# Substitutions in a minibinder against a Characiphysae interleukin

The target is an interleukin from Characiphysae.

Target sequence: MSGRRTEQHQYYMDFTPLFLYLVAVILRQARCNLPCTKETVEEVENLLENLPKMKVYDCKLYTPTVSDFTNCSKSMLECFVKETNVLSAEIKENLQKLRRMLGNLIRRMQDKRPPCPVCEVYKEEKAETFLKNLVETLQKMNSLSCSG

Starting minibinder sequence: MTEDEATELMDNLKGFIVAVKKDIKENPEEKEEHKFNIALIELAIKSMFEDFYDLVEENDDDDEDEKDKKIEKYDKDLDEAYEQLLELKKLVQ

The two are predicted to dock like this:
């Protein structure tokens, strides 16, 4: 009486690429992997490093701080994304890659305790402070999501 | 990973979801086996969100608009798979 074991074996044969992928995923997770936002931090740090070379007009951006992270982490990051559109227009740079990277992170997050404040309640800051706060936020995400 | 491999994985995931859904309906008493397969589907979906994103971003031949379109396509397929996952969880409760 072993029909159920036979059914699972058939799944492995019918969907072999998927199950090989799943084995690789499981082995990857067992190795205590690197921080999840490292590439996004590098992108923001590159932008921050190049900021003095740009014509930065006196723009002000609603800027969450890392101290705001605990209550509304997803909504906070959504505010950063919204303000990158303003930043992009002001510095005349295409920030599509950064926006896409942040969007990918947001899709993997959940607000634990809504309602969260609207973006306009945050203090307006210059582009340098805005980007430094974004780096700090992403680094805090690394420490909470990827540390074992 | 190549784009062809990602397409094959997505097709395999869709087929596996269909097969598990059929098995739940035909053998509703096998709850622990169904929960195991549902957990594998969930792991696959979550890992594919990351891995397909990385695949698209690493392609230096694509401009930013092309990357946005590819991400949108993968996200649509994975969001649909996630909706099916939620249905499977309800069926097994």
């Amino acid at each position: 009486m072993s029909g159920r074991r036979t059914e699972q074996h058939q799944y492995y044969m019918d969907f072999t690429p998927l199950f090989l992928y799943l084995v690789a995923v499981i082995l990857r997770q067992a190795r205590c992997n690197l921080p999840c936002t490292k590439e996004t931090v590098e992108e923001v740090e590159n932008l921050l490093e190049n900021l003095p070379k740009m014509k930065v007009y006196d723009c002000k951006l609603y800027t969450p701080t890392v101290s705001d992270f605990t209550n509304c982490s997803k909504s906070m990051l959504e505010c950063f994304v919204k303000e990158t559109n303003v930043l992009s227009a002001e510095i005349k740079e295409n920030l599509q890659k950064l926006r896409r990277m942040l969007g990918n992170l947001i899709r993997r997050m959940q607000d634990k305790r809504p309602p969260c404040p609207v973006c306009e309640v945050y203090k307006e800051e210059k582009a340098e402070t805005f980007l430094k706060n974004l780096v700090e936020t992403l680094q805090k995400m690394n420490s909470l999501s990827c540390s074992g | 990973m190549t784009e062809d491999e990602a397409t094959e994985l997505m097709d395999n995931l869709k087929g596996f979801i269909v097969a598990v859904k059929k098995d739940i309906k035909e053998n509703p008493e096998e709850k622990e086996e169904h929960k195991f397969n549902i957990a594998l589907i969930e792991l696959a979906i979550k890992s594919m969100f990351e891995d397909f994103y990385d695949l698209v971003e690493e392609n230096d031949d694509d401009d930013e608009d092309e990357k946005d379109k590819k991400i949108e396509k993968y996200d649509k397929d994975l969001d649909e798979a996630y909706e099916q996952l939620l249905e499977l969880k309800k069926l097994v409760q």

All structures and binding effects described here are predicted by computation, and none has been measured.

## 1. E33K and D68E

In the starting design, binder E33 on helix 2 forms a salt bridge with target R4, while D68 on helix 3 hydrogen-bonds to target Q96 and pairs with R100. The double mutant is predicted to be damaging and is dropped. K33 only grazes target Q8, and E68 hardly reaches Q96 and R100. Binder D23 also loses its target contacts. The lost charge pairs probably account for the decline, although neither substitution can be blamed alone.

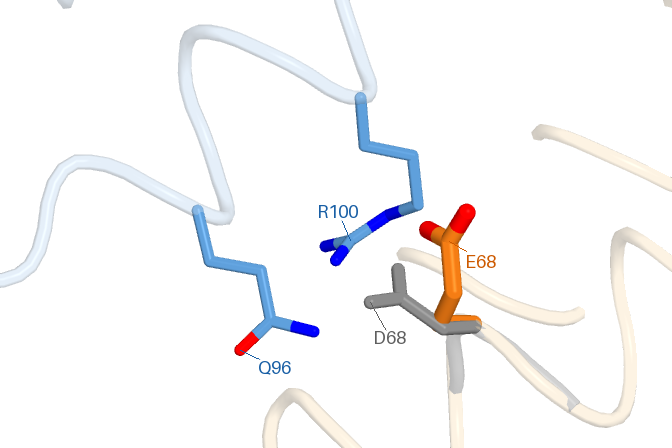
D68E beside target Q96 and R100, with the old side chain in gray, the new one in orange and target residues in blue. Only one of the repeated predictions is pictured each time, with dashes for its possible hydrogen bonds; the text follows the consensus of the predictions, so the two can differ.

## 2. L43F

Binder L43 on helix 2 rests against a hydrophobic patch formed by target L22, V25 and I26. Computed binding goes down, so leucine stays. Phenylalanine reaches the same residues, but neighboring binder A44 loses contact with L22. The larger, stiffer ring may keep the helix from seating as closely.

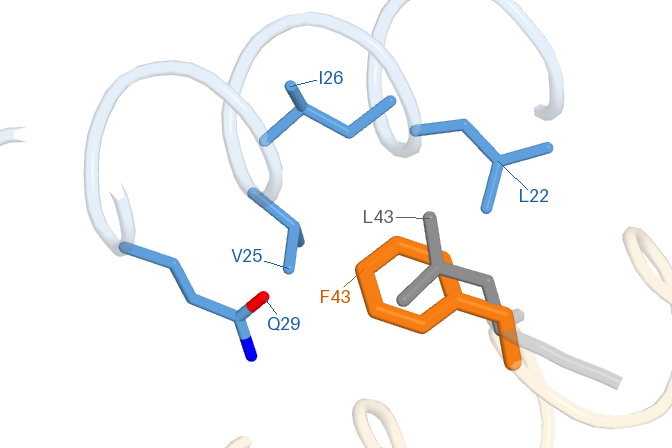
L43F with target L22, V25, I26 and Q29.

## 3. D23P

Binder D23 on helix 1 pairs with target R4 and hydrogen-bonds to Y11, but also lies near the like charge of target E7. Proline is predicted to be tolerated, without a gain, and is not adopted. P23 touches E7, and the backbone of binder A19 now bonds to Y11. Relief of repulsion may offset the lost salt bridge, or this position may simply contribute little.

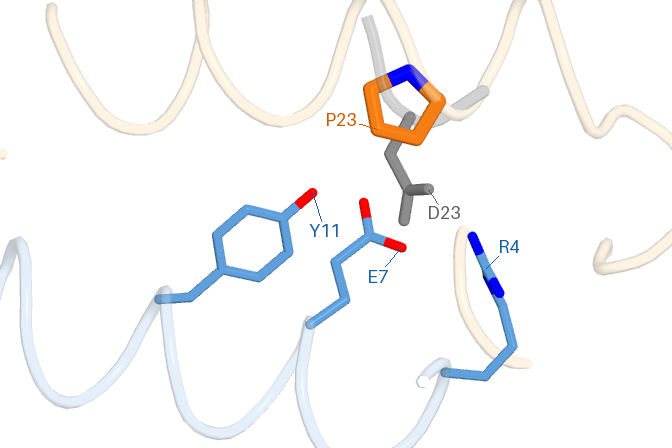
D23P with target R4, E7 and Y11.

## 4. S47G and I71T

Binder S47 on helix 2 lies against target Y21 and V25, with a backbone hydrogen bond to Y21. I71 on helix 3 touches target R100. The mutant is favored by the calculation and becomes the parent sequence. G47 keeps the backbone bond, T71 still meets R100, and binder Y53 trades target R100 and M101 for a hydrogen bond to R107. Glycine may allow a closer approach, and threonine may better suit its charged surroundings, but their effects are not separated.

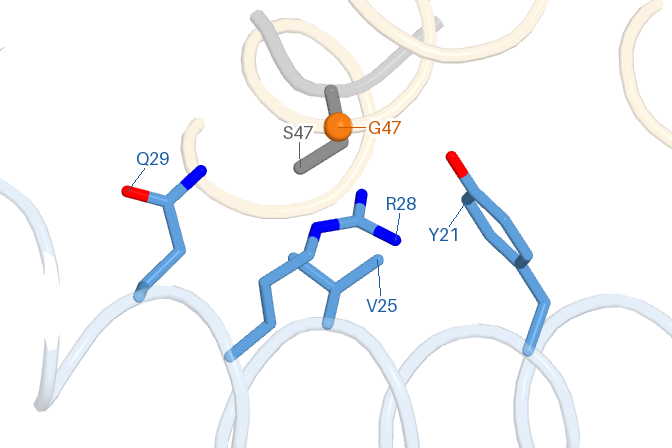
S47G with target Y21, V25, R28 and Q29.

## 5. F49N and Y53L

On binder helix 2, F49 lies against target R107, while Y53 touches target N104 and hydrogen-bonds to R107. Replacing both is predicted to be harmful, and the parent sequence stands. N49 scarcely reaches R107, and L53 keeps its neighbors but loses the hydrogen bond. Binder D75 and D79 also lose contacts with R107. Aromatic rings probably support this arginine better than the smaller replacements do.

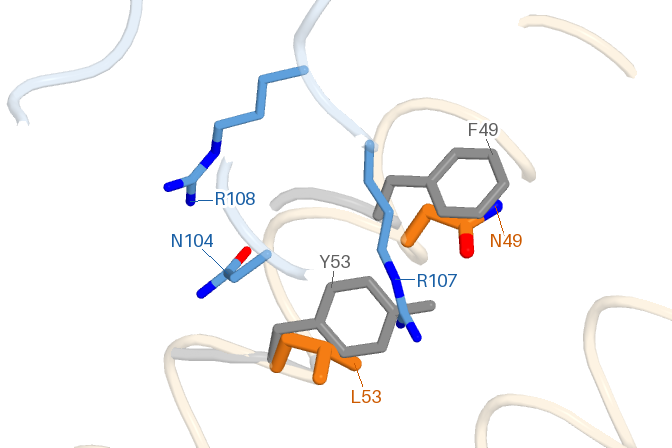
F49N and Y53L with target N104, R107 and R108.

## 6. E33D

Binder E33 on helix 2 forms a salt bridge with target R4. Shortening it to aspartate leaves computed binding about the same, and glutamate is retained. D33 makes the same bridge, which suggests that the flexible arginine accommodates either length.

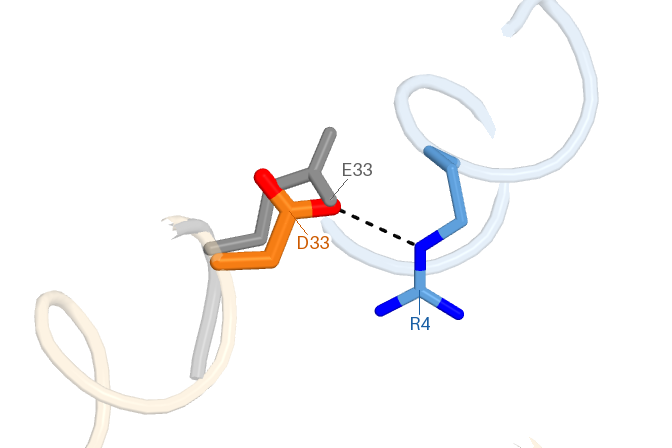
E33D with target R4.

## 7. D51E and D68K

Binder D51 on helix 2 hydrogen-bonds to target Y21 and pairs with R28, and D68 on helix 3 does likewise with target Q96 and R100. This mutant is strongly disfavored by the calculation and is discarded. No reliable bound arrangement emerges, so its contacts cannot be described. Lysine replacing an acid beside R100 is a plausible source of repulsion, though D51E may contribute.

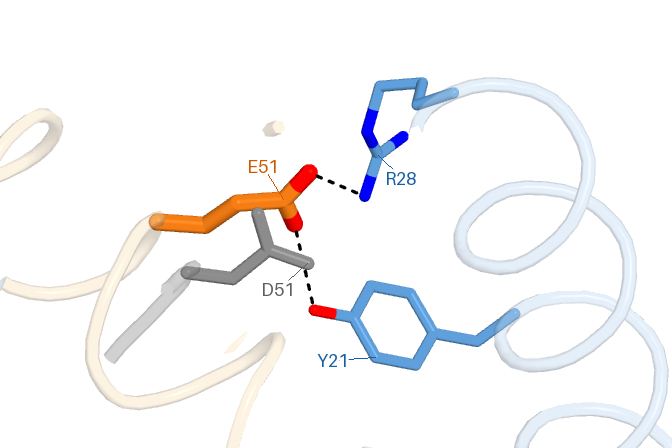
D51E with target Y21 and R28.

## 8. N12F and F49Y

Binder N12 on helix 1 sits among target F15, P17 and L18, and F49 on helix 2 contacts target R107. The pair is predicted to be advantageous, and both substitutions enter the parent sequence. F12 touches F15 and P17, Y49 remains against R107, and binder E57 gains a hydrogen bond to target N104. Phenylalanine plausibly suits the nonpolar patch, while tyrosine preserves a ring beside the arginine. Either could supply the gain.

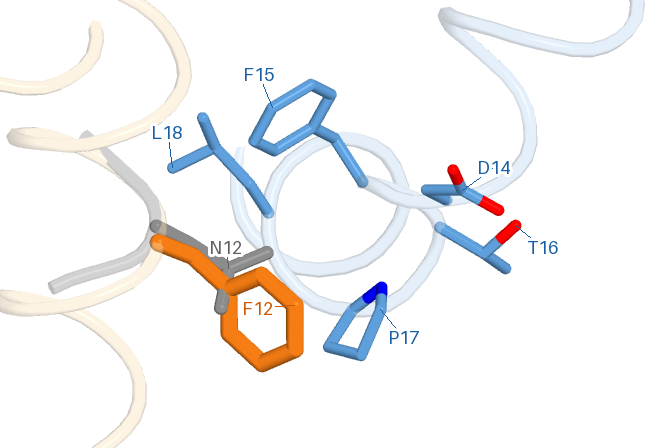
N12F with target D14, F15, T16, P17 and L18.

## 9. E33Y and D51N

On helix 2 of the parent sequence, E33 hydrogen-bonds to target Q8, and D51 engages target Y21 and R28. Computed binding goes down, and neither substitution is kept. The binder shifts, placing Y33 against target M13 and N51 against target I26. Neutral asparagine cannot form the R28 salt bridge, and the Y21 bond disappears too. These losses are a likely cause, although the bulky tyrosine may share responsibility.

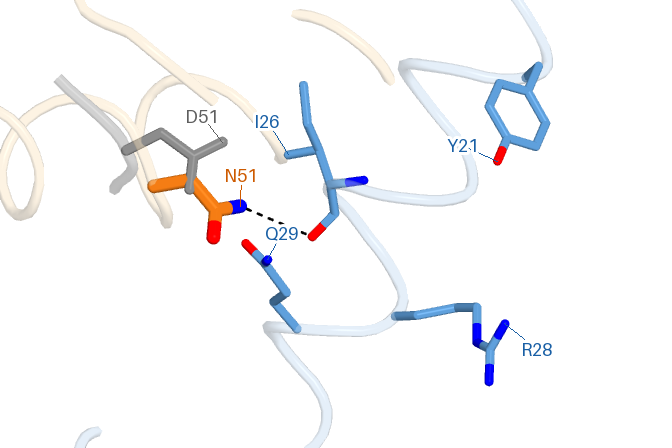
D51N with target Y21, I26, R28 and Q29.

## 10. F12L and D23Q

On binder helix 1, F12 touches target F15 and P17, while D23 pairs with target R4 and hydrogen-bonds to target Y12. The mutant is predicted to be harmless but no better, so the parent sequence is unchanged. L12 keeps both contacts and adds target L18, whereas Q23 merely brushes target Y11. Position 12 appears to accept either hydrophobic residue, and the D23 salt bridge again looks dispensable.

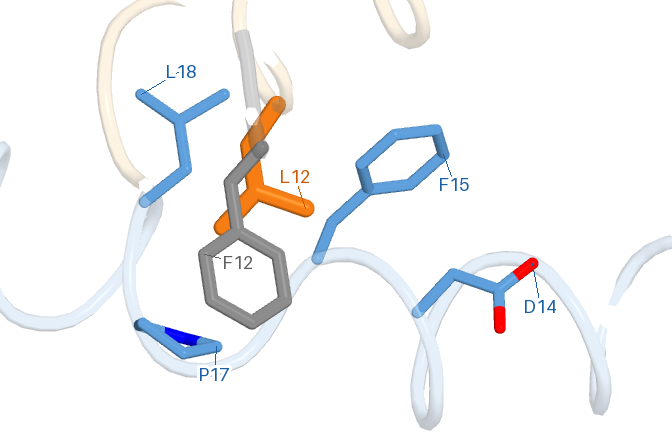
F12L with target D14, F15, P17 and L18.

## 11. E50W and D51E

Binder E50 and D51 on helix 2 both pair with target R28. E50 also touches target R108, and D51 bonds to target Y21. The substitutions are predicted to be tolerated, with no advantage, and are not carried forward. W50 reaches target L34, P35 and R108, while E51 keeps R28 but loses Y21. The tryptophan's broad surface may compensate for the lost polar contacts. Tolerance of D51E here points toward D68K as the main problem in mutant 7.

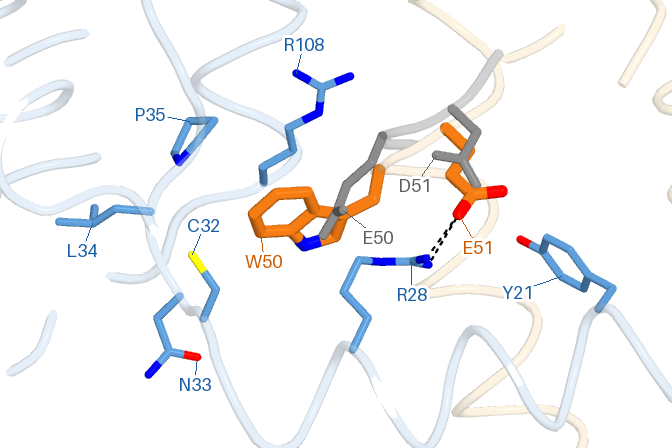
E50W and D51E with target residues including Y21, R28, L34, P35 and R108.

## 12. F16Y

Binder F16 on helix 1 nestles among target Y12, F15, L18 and F19. The calculation shows no clear preference for tyrosine, and phenylalanine stays. Y16 exchanges target Y12 for Y11 and keeps the other contacts, so the ring probably does the same work with or without a hydroxyl.

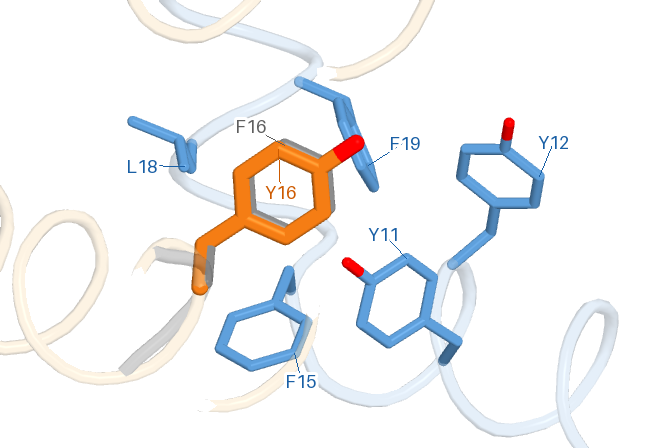
F16Y with target Y11, Y12, F15, L18 and F19.

## 13. G47V and D51E

On binder helix 2, G47 bonds to target Y21 through its backbone, and D51 engages target Y21 and R28. Computed binding goes down sharply, and the mutant is rejected. E51 preserves the aspartate's contacts, but V47 presses against target L22, V25 and I26. The binder shifts, and its F16 loses target L18 and F19. Since D51E is tolerated in mutant 11, the branched valine is the likelier cause, perhaps because it crowds a closely fitting site.

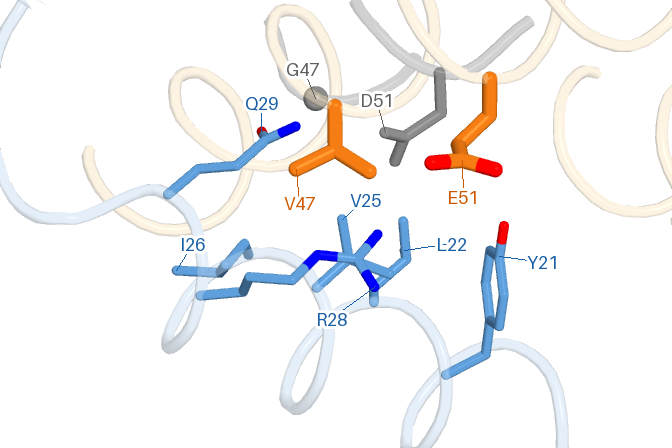
G47V and D51E with target Y21, L22, V25, I26, R28 and Q29.

## 14. E30L

Binder E30 lies in a loop and makes only glancing contact with target R4. Leucine is predicted to be harmless, offers no gain and is not adopted. L30 has no consistent partner on the target, which suggests that the position is too peripheral to matter much.

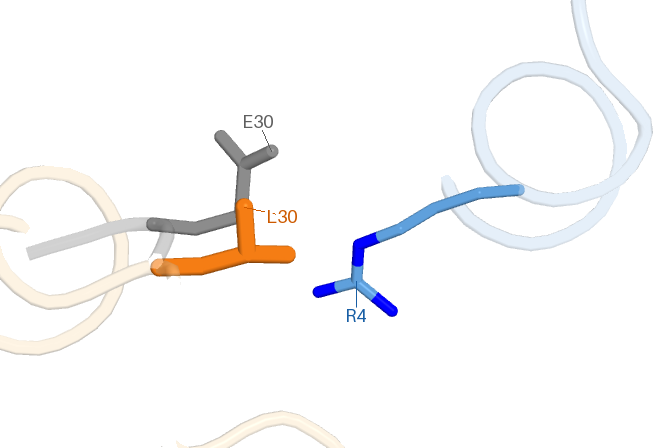
E30L with target R4.

## 15. D75N

Binder D75 on helix 3 forms a salt bridge with target R107. With asparagine, computed binding goes up by a large margin, and this mutant becomes the parent sequence. N75 still touches R107 without the charge pair, and the binder settles into a different position. On helix 1, L9 gains target L18 and L22, F12 trades target P17 for L18, and F16 loses target F15 and L18. The benefit may come from this repositioning, as the local contact alone does not explain it.

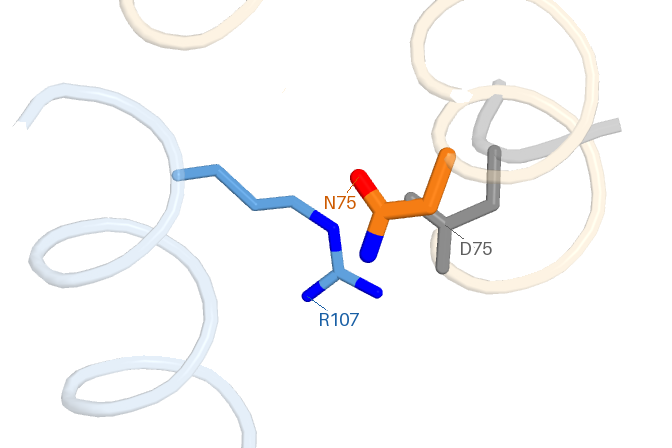
D75N with target R107.

## 16. N75L

Binder N75 on helix 3 rests against target R107. Leucine is predicted to be severely damaging, so asparagine remains. The mutant cannot be placed on the target with confidence. Because leucine is similar in size but nonpolar, the polar amide may be what suits this site.

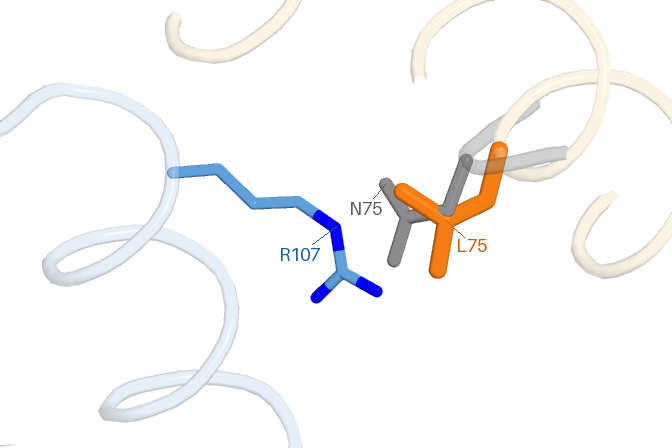
N75L, laid onto the pose of the parent sequence, with target R107.

## 17. E42F and N75T

Binder E42 on helix 2 only skims target Q110, and N75 on helix 3 contacts target R107. The calculation strongly disfavors the mutant, which is set aside. F42 finds no stable partner, while T75 still touches R107. Helix 1 reverts toward its earlier contacts, with binder L9 and F12 leaving target L22 and F16 regaining target F15 and L18. Threonine may fail to sustain the arrangement seen with asparagine, although a cost from F42 cannot be excluded.

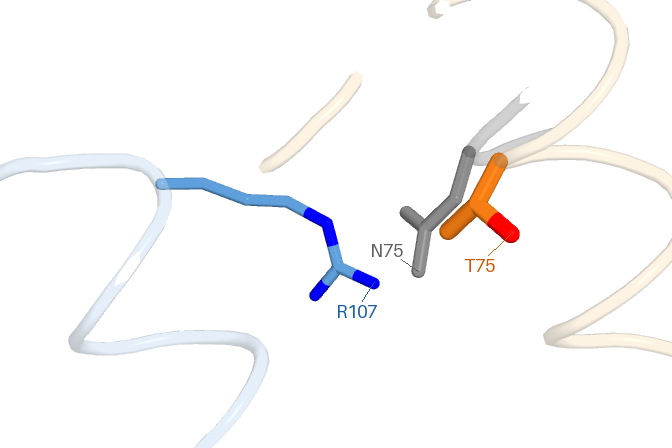
N75T with target R107.

## 18. E64D

Binder E64 on helix 3 touches target Q96 and holds R100 through a salt bridge and a backbone hydrogen bond. Aspartate is predicted to be tolerated without improvement, and the parent sequence is retained. D64 keeps these contacts and adds a hydrogen bond to target N94. Either acid seems able to satisfy R100, and the extra bond brings no evident benefit.

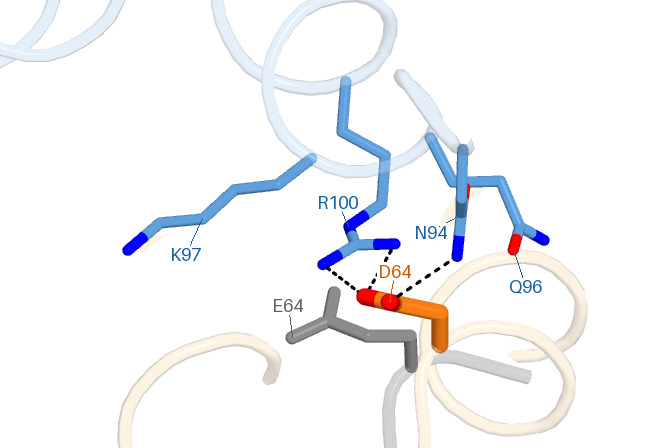
E64D with target N94, Q96, K97 and R100.

## Final design

The best design overall is mutant 15, which carries N12F, S47G, F49Y, I71T and D75N. Its predicted binding is far better than that of the starting design, and its interface is modelled with confidence.

Final sequence: MTEDEATELMDFLKGFIVAVKKDIKENPEEKEEHKFNIALIELAIKGMYEDFYDLVEENDDDDEDEKDKKTEKYNKDLDEAYEQLLELKKLVQ

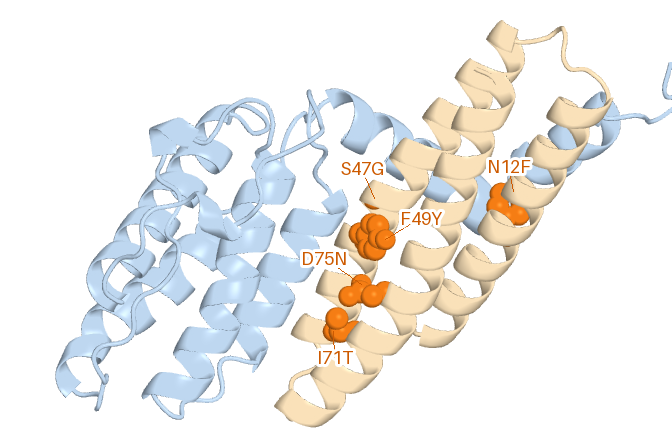
The final complex, with the target in pale blue, the binder in pale orange and side chains that differ from the start as orange spheres.

## What the predictions favor for this target

The predictions favor nonpolar side chains over target L18, Y21, L22 and I26, supplied mainly by binder L9, F12, L40, L43 and A44. Size matters on this surface: leucine is preferred to phenylalanine at binder position 43, and paired substitutions point to glycine rather than valine at 47. Beside the patch, binder E50 and D51 pair with target R28. An acid at 51 appears worth keeping, while tryptophan at 50 is tolerated alongside D51E.

The target helix running from Q96 to R108 calls for acids and aromatic rings. Binder E57, E64 and D68 surround target R100, and binder Y49 and Y53 together cover target M101, N104, R107 and R108. An acid is not always the preferred partner for arginine, however. Binder D79 pairs with R107, but at position 75 neutral asparagine gives the only predicted gain traceable to a single substitution.

The calculations argue against leucine at binder position 75. Less directly, through double mutants, they also argue against threonine there, lysine at 68, asparagine at 51 and removal of both rings at 49 and 53. The single substitutions at binder positions 16, 23, 30 and 33 leave computed binding about the same, and these positions lie outside the final modelled interface.